The site on this response regulator receiver domain from Desulfomicrobium posed a problem of mixed chemistry. Its leucines offered nonpolar surface, but they lay among aspartate and glutamate side chains and an arginine, on a largely helical face. A binder had to cover the leucines without burying those charges unpaired.

Target sequence: MAKILIADDSLFQRLVLSKIVKAQQYDFIEAKNGLEALDILRSHKPDLALLDLNMPELSGLEVLEAASQEGLETDIVVITADIQETTRERCFALGARKILSKPPKEQEVLDALNQLISKN

Starting binder, a 113-residue nanobody: DVQLQASGGGSVQAGGSLRLSCVASQNTADLFMMGWYRQVPGSQRERVALIVGNLIIYAGSVEGRFTISRDNAKNSIYLQMNNLKPEDSAVYYCRAFSGTFYWGQGTQVTVSS

The two are predicted to dock like this:
Amino acid sequence: MAKILIADDSLFQRLVLSKIVKAQQYDFIEAKNGLEALDILRSHKPDLALLDLNMPELSGLEVLEAASQEGLETDIVVITADIQETTRERCFALGARKILSKPPKEQEVLDALNQLISKN
Amino acid sequence: DVQLQASGGGSVQAGGSLRLSCVASQNTADLFMMGWYRQVPGSQRERVALIVGNLIIYAGSVEGRFTISRDNAKNSIYLQMNNLKPEDSAVYYCRAFSGTFYWGQGTQVTVSS
Repeated sequence: MAKILIADDSLFQRLVLSKIVKAQQYDFIEAKNGLEALDILRSHKPDLALLDLNMPELSGLEVLEAASQEGLETDIVVITADIQETTRERCFALGARKILSKPPKEQEVLDALNQLISKN
Repeated sequence: DVQLQASGGGSVQAGGSLRLSCVASQNTADLFMMGWYRQVPGSQRERVALIVGNLIIYAGSVEGRFTISRDNAKNSIYLQMNNLKPEDSAVYYCRAFSGTFYWGQGTQVTVSS
């Protein structure tokens, strides 16, 4: 069973995303700040991460940078309200696999899960 | 439970230097994050410098003047503070994260103009 990290400081956003992930019969782990998110990336090695950029303790960009420097292999999908192209370019440069705008459409989340989670 | 003991605070004139030390009760190699925060009266504690994994992060206001380091053989982190300014005056706290957060006791830094 695939395990998805859901990292966002908003309880509402985590509930929306966890409902989508659970409907796909995946398990999930929540993080409410960037330090929890990075700790989970290191210790649990989830199959995919859904990562907000605006989190306390560490921002999502700081999580991406740390994950890249440590060579962590989990694919990261950024979900952000920040639509600036420079932010998007920086996320991709730091290894993000996809970037979704908040509020994410359910189908966009499903497409990312299907594309990035290994079925074999 | 992690206990943190900070020391090295004091009074200096602007332009001076201080070195803060924080000793942890367990091996610092096993602590995911260690760092320094500071607080002026009436404000929340703010991040000054962190070591998290291989990443070192500084607050913009101290970058180039402060250096954080870790010595795992001594279970310690340090904050070398150079070119101190009056706005650096605060209580400085050592912090760690390993599943949960731990705070040390504060050490007062006072920088006079």

Residues were numbered sequentially along each chain, not by an antibody scheme. All structures and effects described here were model predictions, and none was tested experimentally. Each mutant was compared with the parent sequence, the best design up to that point. All substitutions were in the binder.

## Mutant 1

With M33→L and I57→Y, predicted affinity fell far below that of the parent sequence. In the parent, M33 in CDR1 had rested on target L35, and I57 in CDR2 on target E62. The mutant had no reliable pose, and the effects of the branched leucine and bulkier tyrosine could not be separated.

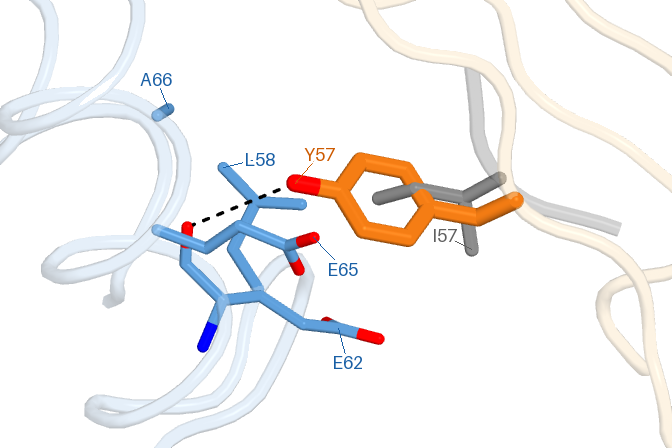
I57→Y near target L58, E62, E65 and A66, with the old side chain gray, the new one orange and target residues blue. Each close-up shows one of several predicted models, with close polar atoms joined by dashes; a bond that most other predictions lack is treated as absent in the text.

## Mutant 2

As a result of F97→I, much predicted affinity was lost. The CDR3 phenylalanine had lain against target D39, whereas isoleucine gave no dependable complex. Both are nonpolar, so the ring's size or flat shape probably mattered.

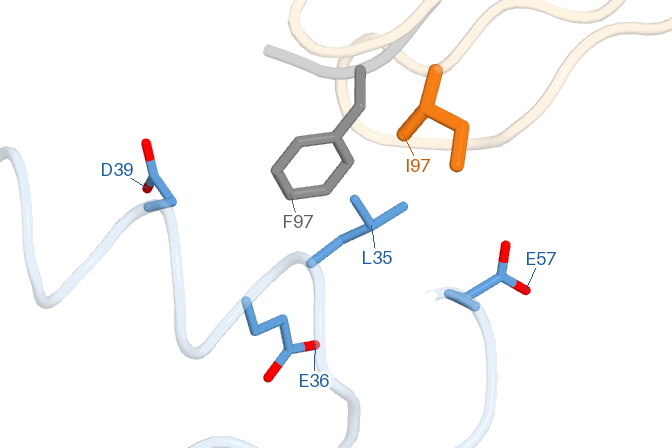
F97→I with target L35, E36, D39 and E57.

## Mutant 3

The verdict on L50→Q with G53→R was much worse predicted binding. In CDR2, L50 had only grazed target E57 and L58, and G53 target E70. The mutant could not be placed with confidence, and such marginal contacts did not explain the drop.

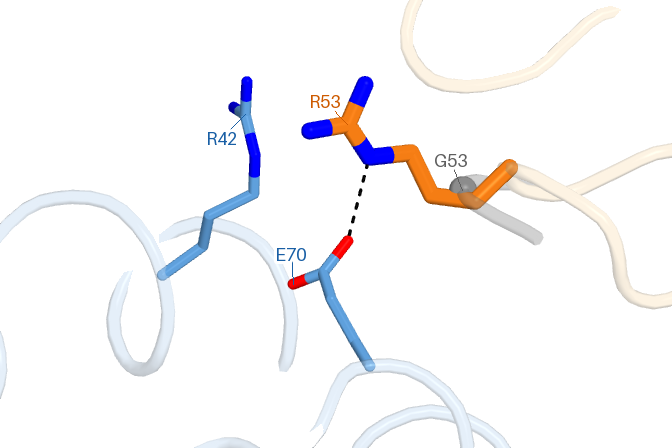
G53→R with target R42 and E70.

## Mutant 4

With G53→V and T100→V, predicted affinity roughly matched the parent's. V53 reached target R42 and packed against E70, while position 100 in CDR3 made no lasting contact before or after. The parent was retained.

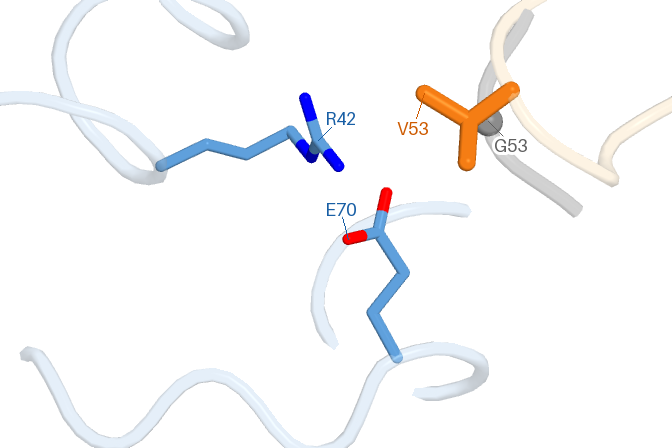
G53→V with target R42 and E70.

## Mutant 5

Combining M33→L with L50→F caused a large loss of predicted affinity. M33 had contacted target L35, with L50 at the fringe of E57 and L58; the new contacts could not be resolved. Both mutants carrying M33→L had fared poorly, hinting that the flexible methionine fitted better, though neither isolated it.

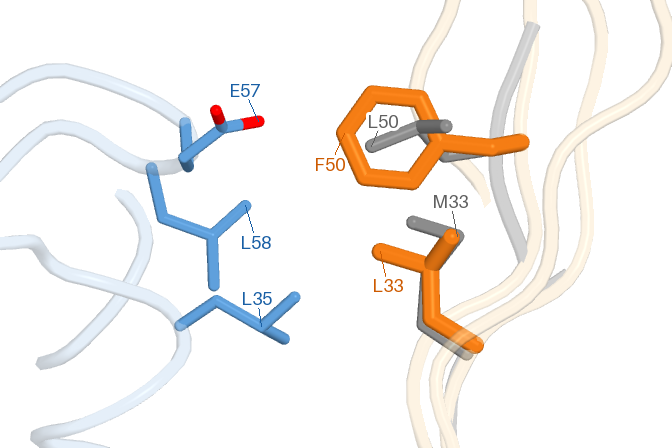
L50→F and M33→L with target L35, E57 and L58.

## Mutant 6

R95→S with F97→A was, in short, far worse in the prediction. These small CDR3 side chains removed the charge that had paired with target E57 and the ring that had covered D39. No credible pose emerged, and either deletion could have been responsible.

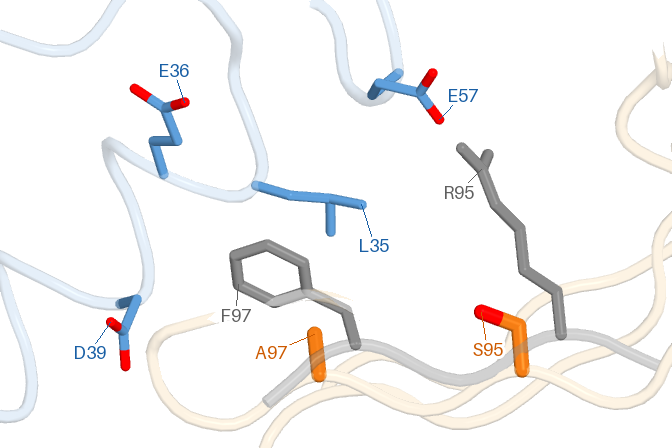
F97→A and R95→S with target L35, E36, D39 and E57.

## Mutant 7

The L55→V mutant had lower predicted affinity than the parent. Leucine in CDR2 had packed against target E65 and A66; valine touched A66, Q69 and E70 instead, and binder V52 lost target L58. The shorter side chain apparently seated the loop less well.

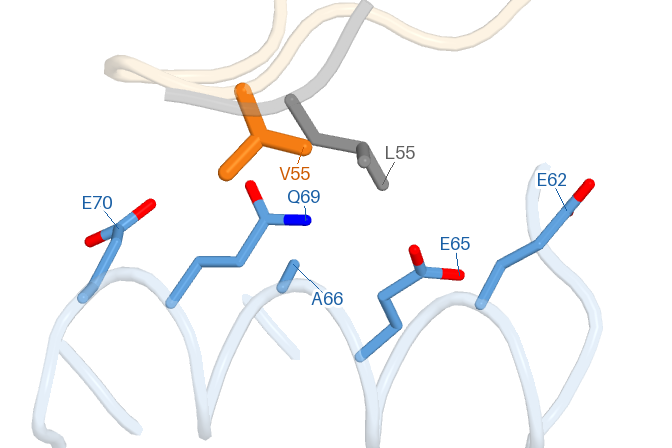
L55→V with target E62, E65, A66, Q69 and E70.

## Mutant 8

Predicted affinity was sharply reduced by I57→K with F101→W. I57 had lain against target E62, and F101 in CDR3 against L35 and E57. Lysine could in principle pair with glutamate, but the modelled complex was too uncertain to show this or to assign the loss.

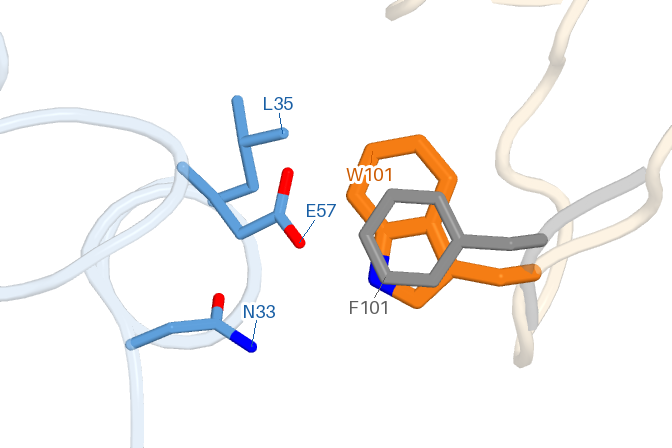
F101→W with target N33, L35 and E57.

## Mutant 9

In a word, V52→S was worse for predicted binding. This CDR2 valine had contacted target L35 and L58. Serine instead formed side-chain and backbone hydrogen bonding with target R42, and binder L55 lost target E65. Polar bonds, which compete with water, seemed a poor exchange for leucine packing.

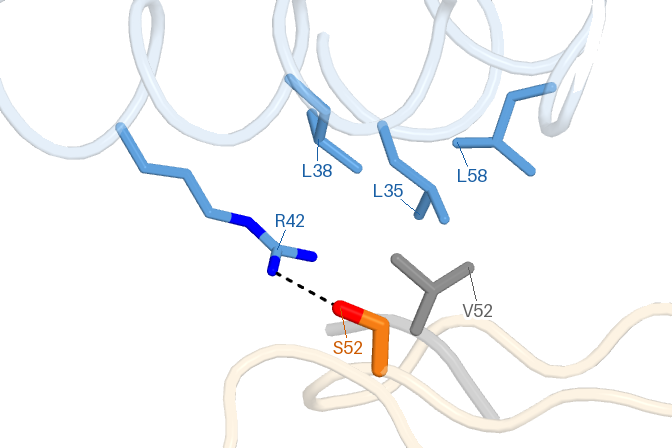
V52→S with target L35, L38, R42 and L58.

## Mutant 10

With G53→R alone, predicted affinity decreased. Where glycine had skimmed target E70, arginine pressed against R42, suggesting charge repulsion, since neutral valine had been tolerated. Binder L55 lost target E65, although binder F97 and F101 gained target E36 and N33, respectively. The steeper fall in mutant 3 implied that L50→Q had added a cost.

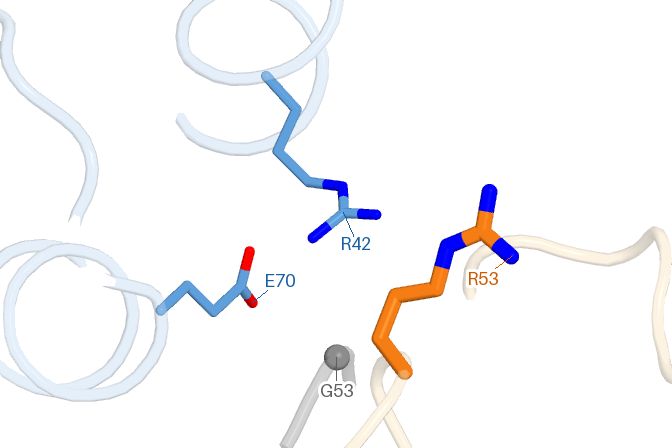
G53→R with target R42 and E70.

## Mutant 11

L55→R brought a large loss of predicted affinity. Leucine had fitted against target E65 and A66, and arginine yielded no trustworthy pose despite the nearby acids. Together with the valine result, this suggested a need for nonpolar packing of a particular shape.

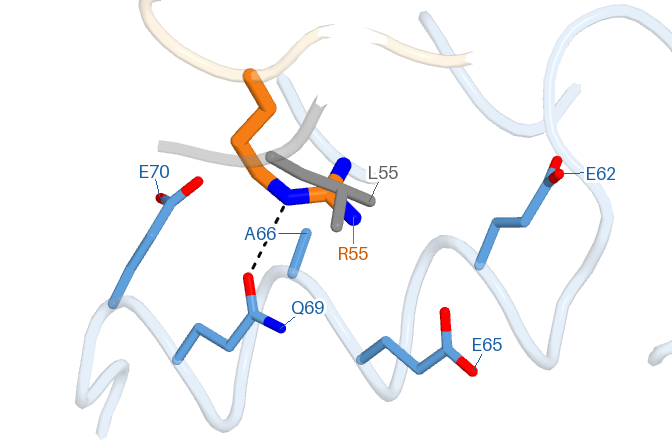
L55→R with target E62, E65, A66, Q69 and E70.

## Mutant 12

The verdict on N54→L with F97→Y was better predicted binding, and this mutant became the parent sequence. In CDR2, N54 had scarcely reached target Q69 and E70, whereas leucine packed on E70. Y97 kept target D39 and added L35, which binder V52 lost. Leucine may have covered the glutamate's aliphatic stem while tyrosine preserved a useful ring, but neither was tested alone.

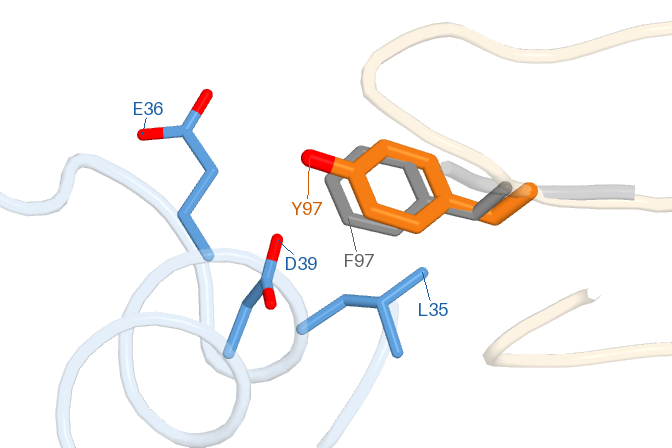
F97→Y with target L35, E36 and D39.

## Mutant 13

With G53→V alone, predicted affinity was about equal to that of the new parent, which was kept. Valine again turned a glancing contact with target E70 into packing on R42 and E70, and binder V52 regained target L35. The extra contact brought no evident benefit.

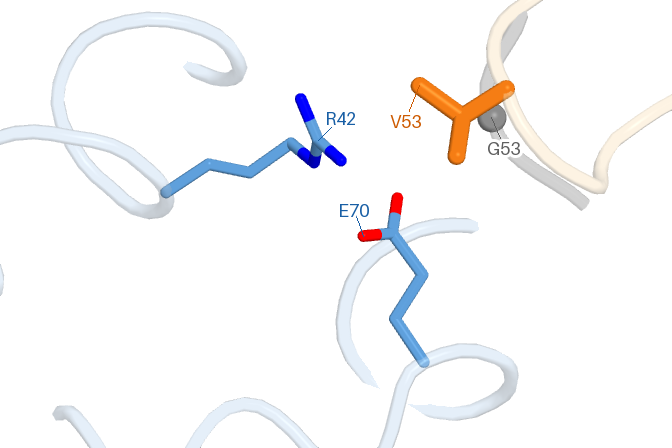
G53→V with target R42 and E70.

## Mutant 14

As a result of F32→L, predicted affinity was gained, and the substitution was carried forward. This CDR1 leucine contacted target L35, L38, D39 and R42, just as phenylalanine had. Elsewhere, binder L55 gained packing and a backbone hydrogen bond with target Q69. The smaller side chain may have let the binder settle more closely.

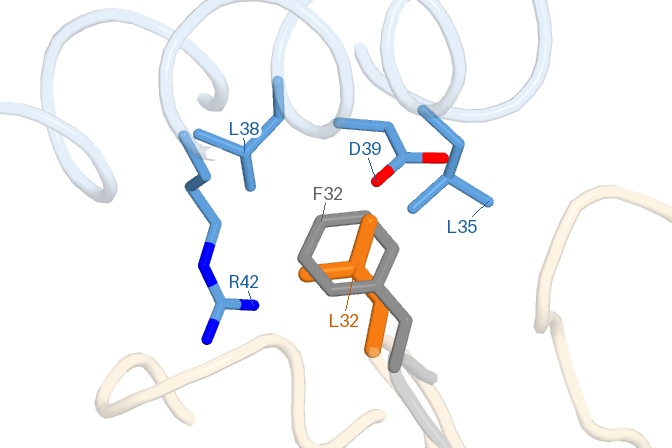
F32→L with target L35, L38, D39 and R42.

## Mutant 15

G99→K with F101→Y was, in sum, worse in the prediction. In CDR3, lysine replaced a faint contact with target D39 by a salt bridge. Y101 kept target L35 and E57 and hydrogen-bonded to N33. These contacts did not explain the decline; desolvation or lost glycine flexibility might have contributed.

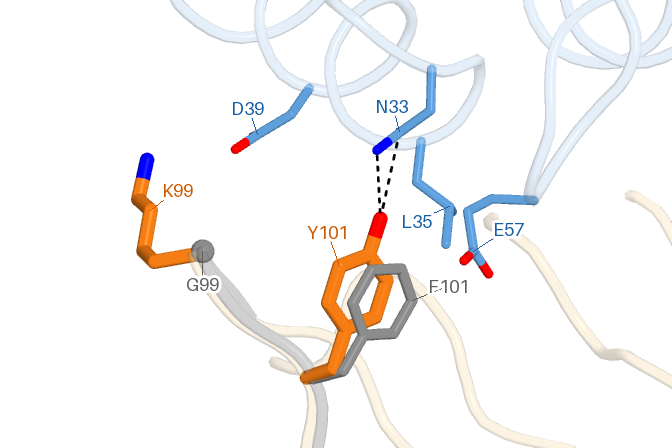
F101→Y and G99→K with target N33, L35, D39 and E57.

## Mutant 16

With L50→F and L54→F, predicted affinity fell below the parent's. F50 packed on target L58, which leucine had only brushed. However, F54 kept only E70 where L54 had also reached Q69, and binder L55 lost its packing and hydrogen bond with target Q69. The added bulk may have displaced CDR2.

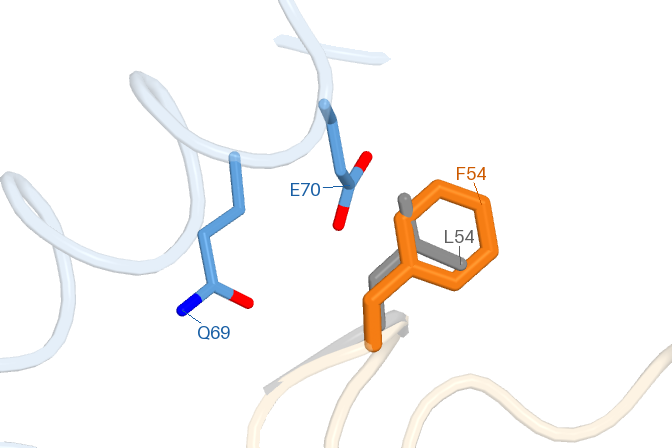
L54→F with target Q69 and E70.

## Mutant 17

L55→F with G99→F cost much predicted affinity. F55 kept target E65, A66 and Q69 and added E62, but lacked the backbone hydrogen bond to Q69. Binder L54 also lost target Q69, while binder V52 regained target L35. F99, like glycine, hardly met target D39. Either poorer CDR2 seating or strain in CDR3 could have caused the drop.

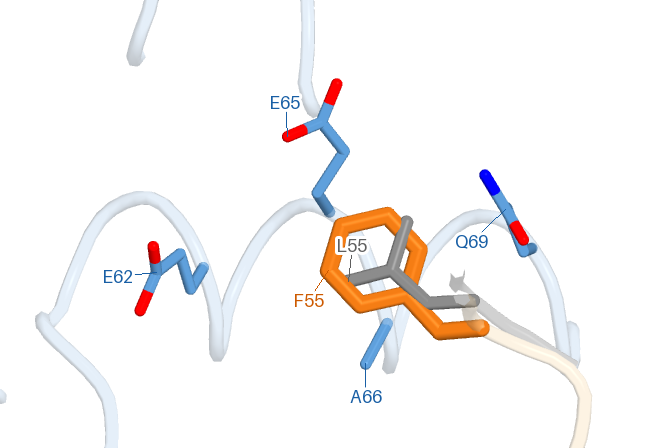
L55→F with target E62, E65, A66 and Q69.

## Final design and site preferences

Mutant 14, carrying F32→L, N54→L and F97→Y, was the best overall. It had a confidently modelled interface and was predicted to bind far better than the starting nanobody.

Final sequence: DVQLQASGGGSVQAGGSLRLSCVASQNTADLLMMGWYRQVPGSQRERVALIVGLLIIYAGSVEGRFTISRDNAKNSIYLQMNNLKPEDSAVYYCRAYSGTFYWGQGTQVTVSS

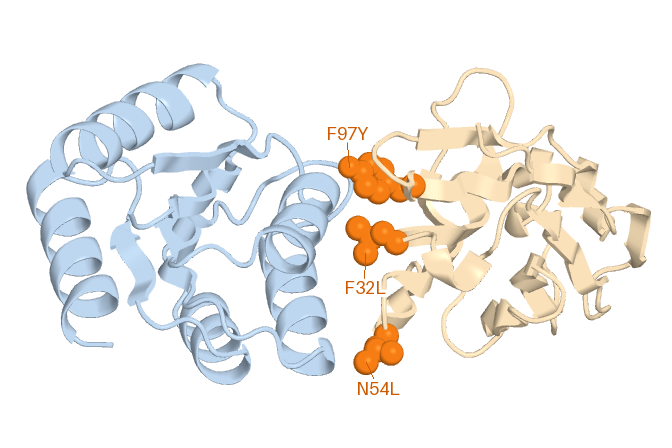
The final complex, with the target pale blue, the binder pale orange and side chains that differ from the start as orange spheres.

The predictions favored closely fitted nonpolar side chains. Binder L32, M33, Y97 and F101 gathered around target L35, with leucine preferred to phenylalanine at 32 and an aromatic ring apparently needed at 97, against target D39. In CDR2, V52 covered target L58, I57 met E62, and L54 and L55 lined the helix from target E65 to E70. The best design also held a backbone hydrogen bond from binder L55 to target Q69.

Binder arginines supplied the charge pairing. Framework R47 formed a salt bridge with target E62 and a hydrogen bond to the E57 backbone, while R95 paired with the E57 side chain. R47 was never varied, and R95 never alone.

The predictions argued against serine at binder position 52, arginine at 53 near target R42, valine or arginine at 55, and isoleucine at 97. Phenylalanines in CDR2 and lysines near target acids also fared poorly, though only in paired substitutions. Overall, the models favored keeping the existing salt bridges and refining side-chain shape over adding charge or bulk.